# Side-chain edits in a minibinder against phosphopantetheine adenylyltransferase

The target was phosphopantetheine adenylyltransferase from Neisseria meningitidis serogroup B.

Target sequence: MLPNTPRRAVYAGSFDPPTLGHLWMIRQAQSMFDELIVAIGINPDKRSTYTVAERQDMLCDITKMFPNVRTDVFENRFLVHYAREVDAGFIVRGIRSASDYEYERSMRHINSDLAPEISTVFLMPPREIAEVSSTMVKGLVGPEGWTETIHRYVPQAVYEKILAEHQHEN

Starting binder sequence: GKEEEFLRKIEELERDSSEKTIREVLKEMDRDDLIAFALLVMKNVKDEKLKFKFSMYINFFVDYA

A model of the two together, with the target as the first chain:
């Protein structure tokens, strides 16, 4: 008899900041798996706009209604190795474009070699959400009317944190 | 444009494929740039060992993007 093993998935990213695209992915993935880890990856070679603590607070706020979701942080490791360390059999990724699909198809051989036991699940967000990125959100901050503009692209808790941060930058 | 810039970076990496040089090239790219760069690497790099090495580092950066 095989033991009853919960289906645990990892959804990783920078979340700098989290967007409605990320939230859509989290909602879909948590409905598909027994457990979902929303994991902030730290790449020491890249600068972030928000600290890890700020990003984790934002993720906790937007996922607190999902009892099977928790957040985590990992640093300077291949995602498949992190997933193995947390005993996750699944990785969830988004496909937003034809280029994303071509990239992911091409990477299958590499990922299969590194961790053949981990399955990758691809989800395709609706187009209007798929084009929202953290880089786009960050680029919209500043010009007149920016607060109304970014509100359409981030969850409320993230919006509130972005506003609070800008009240103190002068 | 950007494709020509990325092709020049591929030539740079083929001349110096050290981890340091790879990370320096990739660190300035956002997710969309990394994916576009990966596709150009797969199309243009003929040395299979280098192609695999570059792809592994690009995949690492995409996973954190």
């Amino acid at each position: 008899m095989l033991p009853n093993t919960p289906r645990r998935a990892v959804y990783a990213g920078s979340f700098d900041p989290p967007t409605l695209g990320h939230l859509w992915m989290i909602r879909q993935a948590q409905s598909m798996f027994d457990e979902l880890i929303v994991a902030i990856g730290i790449n020491p070679d890249k600068r972030s706009t928000y600290t890890v603590a700020e990003r984790q607070d934002m993720l906790c706020d937007i996922t607190k209604m999902f009892p099977n979701v928790r957040t985590d942080v990992f640093e300077n490791r291949f995602l498949v190795h992190y997933a193995r360390e947390v005993d996750a059999g699944f990785i969830v990724r988004g496909i937003r474009s034809a280029s994303d699909y071509e990239y992911e198809r091409s990477m299958r051989h590499i990922n299969s070699d590194l961790a053949p036991e981990i399955s990758t699940v691809f989800l395709m967000p609706p187009r209007e959400i798929a084009e929202v990125s953290s880089t786009m959100v960050k680029g919209l901050v500043g010009p007149e009317g920016w607060t109304e503009t970014i509100h359409r692209y981030v969850p409320q808790a993230v919006y509130e944190k972005i506003l609070a941060e800008h009240q103190h930058e002068n | 444009g950007k494709e020509e810039e990325f092709l020049r970076k591929i030539e740079e990496l083929e001349r110096d494929s050290s981890e340091k040089t790879i990370r320096e090239v990739l660190k300035e790219m956002d997710r969309d740039d990394l994916i576009a760069f990966a596709l150009l690497v797969m199309k243009n790099v003929k040395d299979e060992k280098l192609k695999f090495k570059f792809s592994m580092y690009i995949n690492f950066f995409v996973d954190y993007a």

All structures and binding effects described here were computed, and none was tested by experiment.

(1) The first mutant carried N59->Q in the binder's fourth helix, where asparagine hydrogen-bonded to target Y103 and lay against M107. The edit likely made the binder tighter than the starting design, and the mutant became the baseline. Q59 kept the M107 contact but took target N111 as its hydrogen-bond partner, while binder M42 gained contact with target I110. The extra methylene probably brought the amide within reach of a better-placed partner.

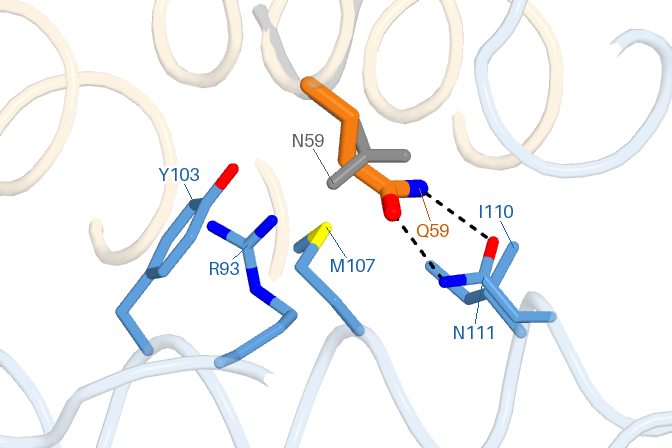
The N59->Q edit near target Y103, M107 and N111, with the old side chain in gray, the new one in orange and target residues in blue. The close-ups each come from a single predicted structure, whose polar contacts are dashed; a bond that most other predictions lack is treated as absent in the text.

(2) Y64->F altered the binder's C-terminal loop, where tyrosine touched target G41 and F74 and hydrogen-bonded to the backbone of R77 and L79. This mutant was predicted to bind more strongly than the baseline and replaced it. F64 gave up those hydrogen bonds, added contact with target A12 and G13, and bonded through its own backbone to S14. Burying a hydroxyl costs it its water partners, so a plain hydrophobic ring may have suited this site better.

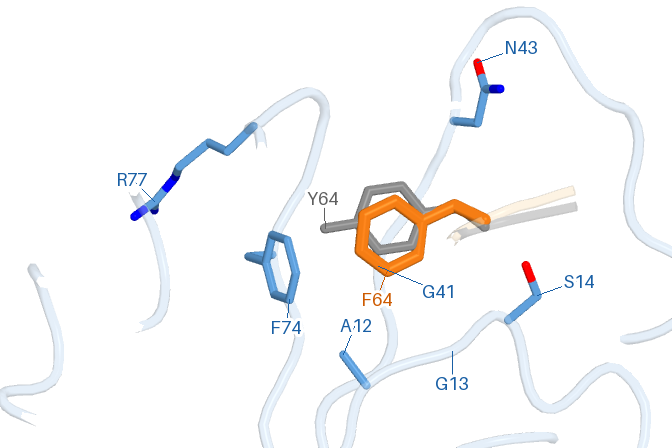
The Y64->F edit beside target A12, G13, S14, G41 and F74.

(3) In M42->S/F64->M, the first edit replaced a third-helix methionine lying across target S106, M107 and I110, and the second replaced the ring beside A12, G13, G41 and F74. With both, the modeled binder gripped the target about as well as before, and the baseline was kept. S42 made no lasting contact, while M64 lay against target G41, I42, N43 and F74. Either both changes were tolerated or their effects offset each other.

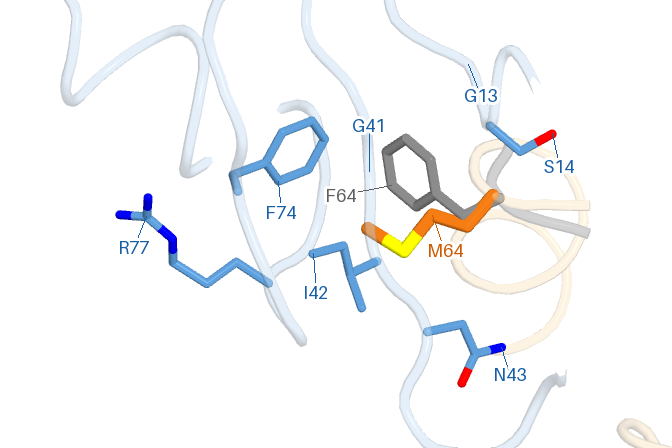
The F64->M edit among target G41, I42, N43 and F74.

(4) F60->W/F64->Y changed both F64 and the fourth-helix phenylalanine that rested on target N43, N76, R77 and F78. Taken together, the edits appeared in the model to disfavor binding severely, and they were discarded. W60 retained only N76 and F78, Y64 moved away from A12 and G13, and binder R23 lost its hydrogen bond to target N76. Tyrosine had already fared worse at position 64, and the larger indole may have fitted poorly as well.

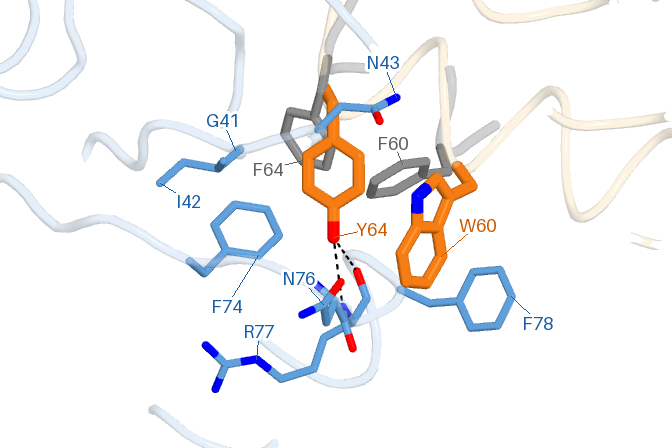
The F60->W/F64->Y edits near target G41, N43, F74, N76, R77 and F78.

(5) R31->N/I35->S lay in the third helix. R31 formed a salt bridge with target D100, though close to the like-charged R96, and I35 touched target S99 and Y103. These edits undermined the predicted interaction and were not retained. N31 had no stable partner, and S35 touched only Y103. Any relief of charge repulsion was apparently outweighed by losing the salt bridge, the hydrophobic packing or both.

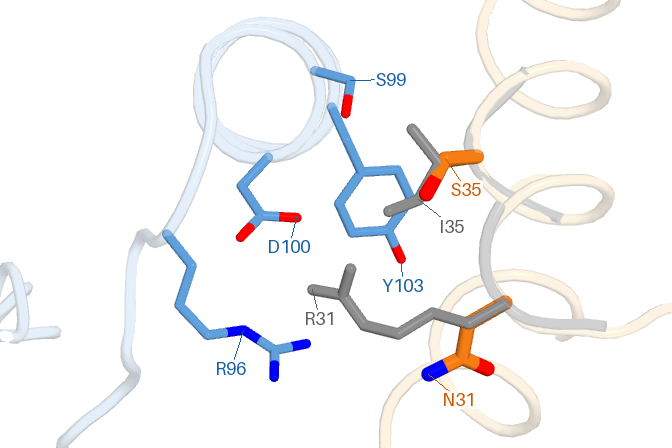
The R31->N/I35->S edits facing target R96, S99, D100 and Y103.

(6) A38->V/Y57->L replaced a third-helix alanine against target Y103 and a fourth-helix tyrosine against target F78. The pair likely made the binder much looser than the baseline and was rejected. V38 still met Y103, but L57 no longer engaged the target, and binder M42 lost target M107. A branched side chain may have crowded the space beside Y103, or leucine may have been unable to replace the aromatic contact.

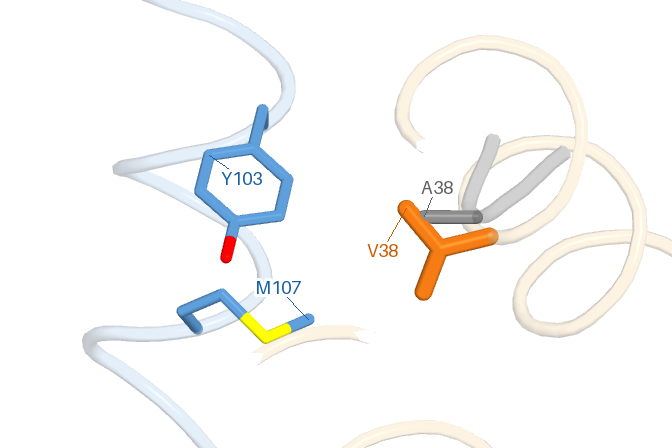
The A38->V edit beside target Y103 and M107.

(7) A65->S changed the binder's last residue, whose backbone hydrogen-bonded to target S14. The mutant was predicted to bind about as strongly as the baseline, which stayed in place. Serine made the same bond, and because it came from the main chain, the added hydroxyl probably mattered little.

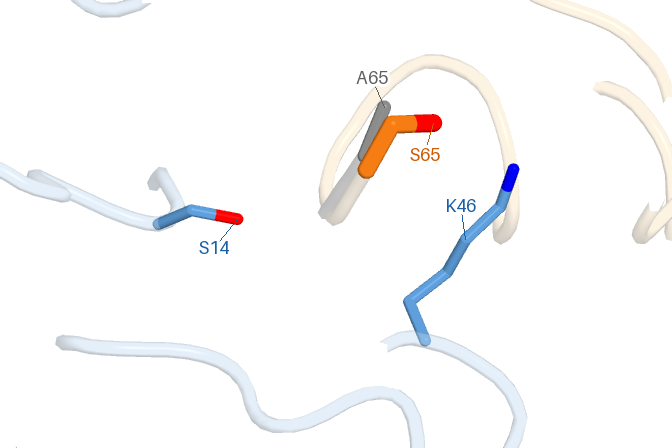
The A65->S edit near target S14 and K46.

(8) R23->Y lay in the second helix, where arginine packed against target D45, formed a salt bridge with it and hydrogen-bonded to N76. With this edit, the binder was expected to grip the target less well, so arginine stayed. Y23 still touched D45 but made neither polar interaction, and binder F61 lost contact with D45. A neutral ring was probably a poor substitute for a positive charge facing this acidic loop residue.

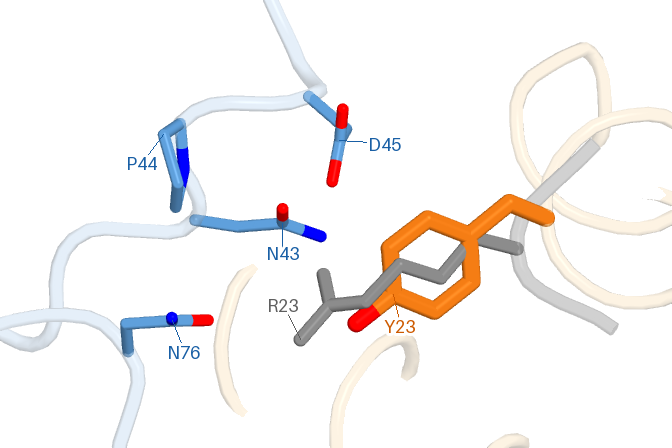
The R23->Y edit beside target N43, P44, D45 and N76.

(9) K27->R/D63->E conserved charge at both positions. K27, in the second helix, bonded through its backbone to target K46, and D63, in the fourth, formed a salt bridge with target R93. As a pair, the edits appeared to disfavor binding in the model and were dropped. Both interactions survived, and E63 even added contact with target L79, so the contacts did not explain the decline.

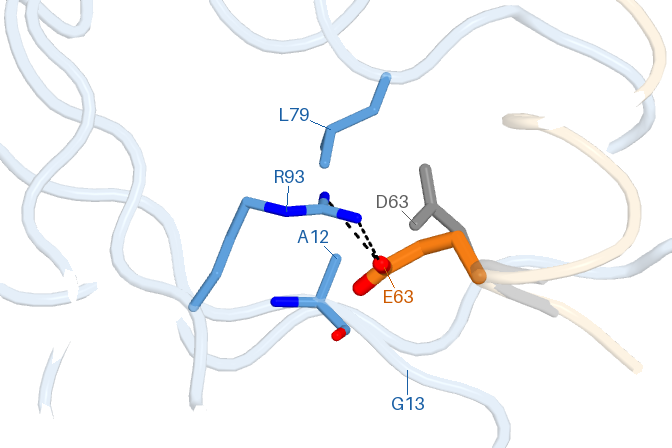
The D63->E edit near target A12, G13, L79 and R93.

(10) D63->Y replaced the aspartate paired with target R93, this time as a single edit. The computed interaction was undermined, and the baseline stood. Y63 packed against target L79, R93, Y103 and E104 and hydrogen-bonded to E104, but the salt bridge was gone, and binder R31 now lay near R93. The broader contact apparently did not make up for leaving that positive charge without its partner.

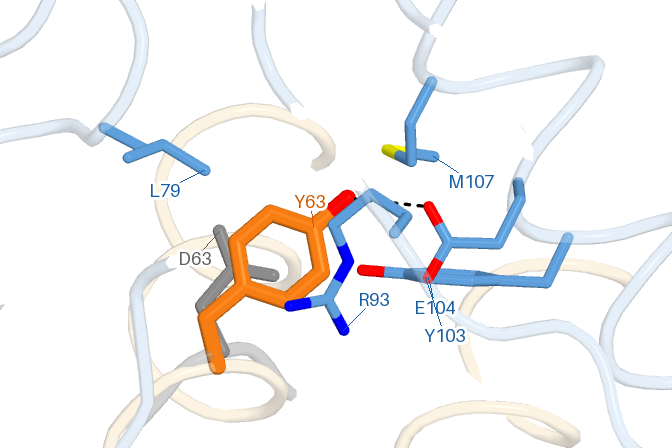
The D63->Y edit among target L79, R93, Y103 and E104.

(11) F64->I replaced the ring that lay against target A12, G13, G41 and F74. It likely made the binder neither tighter nor looser, and phenylalanine was kept. Like methionine earlier, isoleucine settled against target G41, I42, N43 and F74, without the backbone bond to S14. This suggested that nonpolar character mattered more here than aromaticity or contact with A12 and G13.

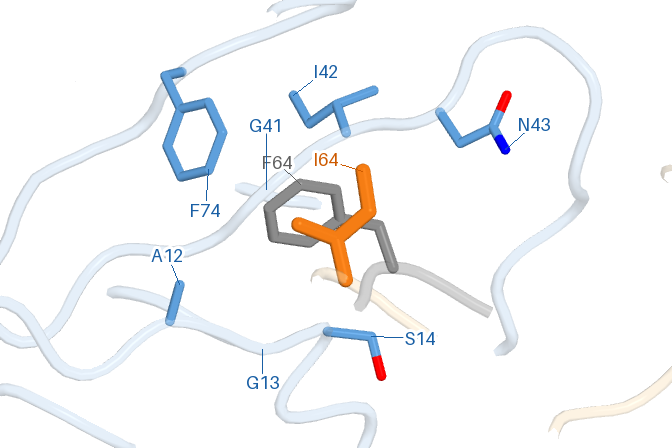
The F64->I edit with target A12, G13, G41, I42, N43 and F74.

(12) F52->R/Y57->W changed two fourth-helix residues, the first touching target I110 and L114 and the second target F78. The mutant was predicted to bind more strongly and became the new baseline. R52 exchanged the hydrophobic contacts for a salt bridge with target D113, while W57 remained on F78. The new charge pair and the broader ring were both plausible contributors, but neither edit was examined alone.

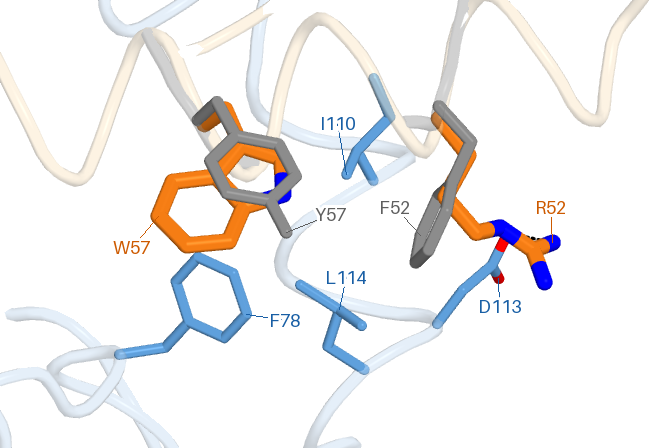
The F52->R/Y57->W edits facing target F78, I110, D113 and L114.

(13) F60->L/F64->Q removed the binder's rings from the target's N43 and N76–F78 loops and from the site lined by A12, G13, G41 and F74. With these edits, the modeled binder gripped the target less well, and neither was carried forward. L60 reached only R77 and F78, while Q64 left A12 and G13 and hydrogen-bonded to the backbone of target N76 and R77. Reduced coverage at 60 or, as with tyrosine, a polar group at 64 could have been responsible.

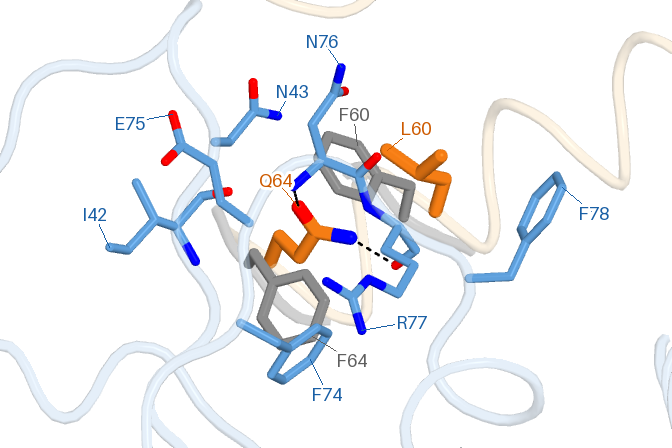
The F60->L/F64->Q edits near target N43, F74, N76, R77 and F78.

(14) L39->Y/F60->H replaced a third-helix leucine touching target E102 and the ring spanning target N43 and N76–F78. Jointly, the edits appeared to disfavor predicted binding, leaving the baseline unchanged. Y39 found no steady partner, H60 kept only F78, and binder R23 lost its bond to target N76. The smaller, more polar histidine probably covered the loops poorly, although the lost E102 contact may also have counted.

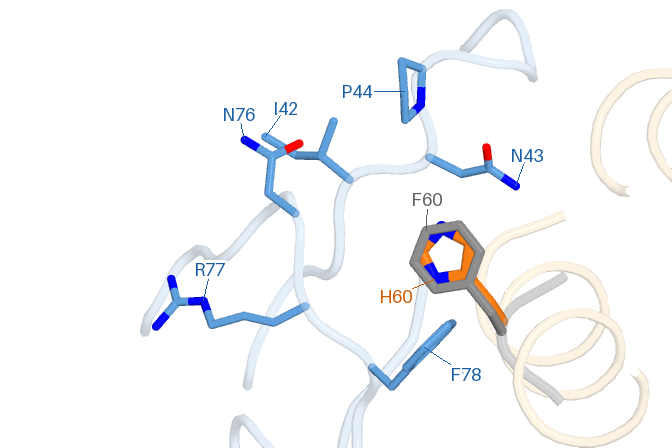
The F60->H edit near target N43, N76, R77 and F78.

(15) R23->K/F64->Y altered the arginine engaging target D45 and N76 and the ring beside target A12, G13, G41 and F74. Owing to these edits, the predicted interaction was weakened, and the mutant was set aside. K23 preserved the salt bridge but not the bond to N76, and Y64 again left A12 and G13, bonding to the backbone of N76 and R77. Since tyrosine alone had been unfavorable at 64, the decline could not be assigned to lysine.

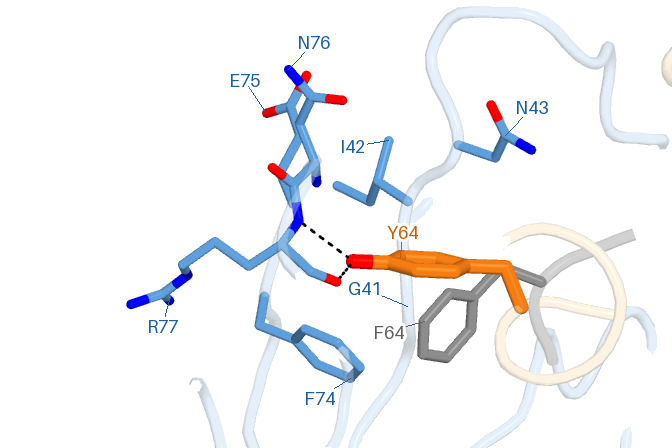
The F64->Y edit beside target G41, F74, N76 and R77.

(16) R23->Y was made again, now on the baseline containing R52 and W57, where arginine still engaged target D45 and N76. It likely made the binder far looser and was not adopted. This time Y23 both touched D45 and hydrogen-bonded to N76, yet the salt bridge and the contact of binder F61 with D45 were lost as before. The charge pair therefore seemed more important than the hydrogen bond.

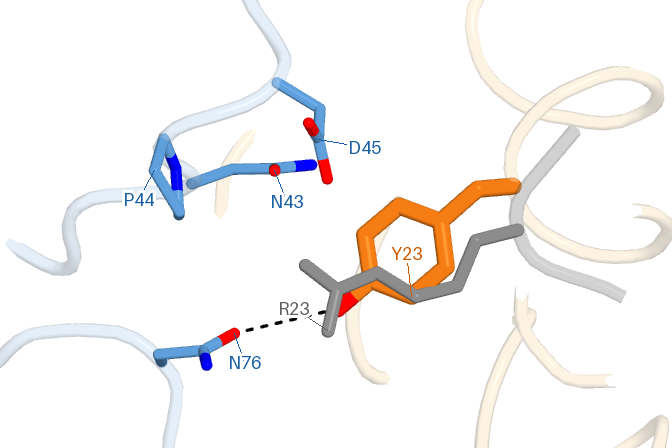
The R23->Y edit facing target D45 and N76.

(17) S55->A/A65->S replaced a fourth-helix serine against target M107 and I110, and the terminal alanine, which by now only grazed target S14 and K46. This mutant was predicted to bind more strongly than the baseline and succeeded it. A55 kept the same partners, S65 restored the backbone bond to S14, and binder M42, R52 and M56 gained contact with target M107, L114 and I110, respectively. Alanine favors helices and suits nonpolar neighbors. The earlier neutrality of A65->S also pointed toward position 55, though that result came from a different baseline.

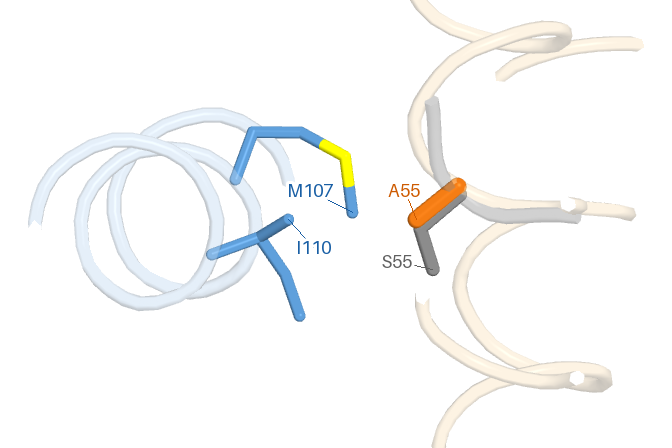
The S55->A edit against target M107 and I110.

The best design overall thus carried F52->R/S55->A/Y57->W/N59->Q/Y64->F/A65->S. It was predicted to bind far better than the starting design, and its interface was modeled with confidence.

Final binder sequence: GKEEEFLRKIEELERDSSEKTIREVLKEMDRDDLIAFALLVMKNVKDEKLKRKFAMWIQFFVDFS

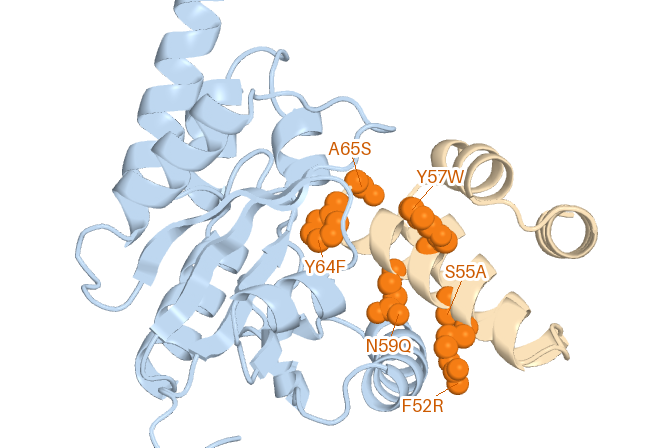
The final complex, with the target in pale blue, the binder in pale orange and side chains that differ from the start as orange spheres.

Against this target, the predictions favored a largely nonpolar contact surface supported by matched charges. On the target's loops and strands, they preferred a hydrophobic binder residue at 64 beside G41 and F74, phenylalanine at 60 across N43 and N76–F78, and an aromatic residue at 57 on F78. Along the target helix bearing Y103, M107 and I110, they favored glutamine at 59 to reach N111, alanine at 38 and 55, and nonpolar residues at 35 and 39. The favored charge pairs joined binder R23 to target D45, D63 to R93, R31 to D100, and R52 to D113. Support was most direct at binder positions 23, 59, 63 and 64, the others having changed only in pairs. The predictions argued against polar side chains at 64 and against trading a salt bridge for a neutral ring, even one with wider contacts. Less certainly, they also discouraged replacing F60 or enlarging A38.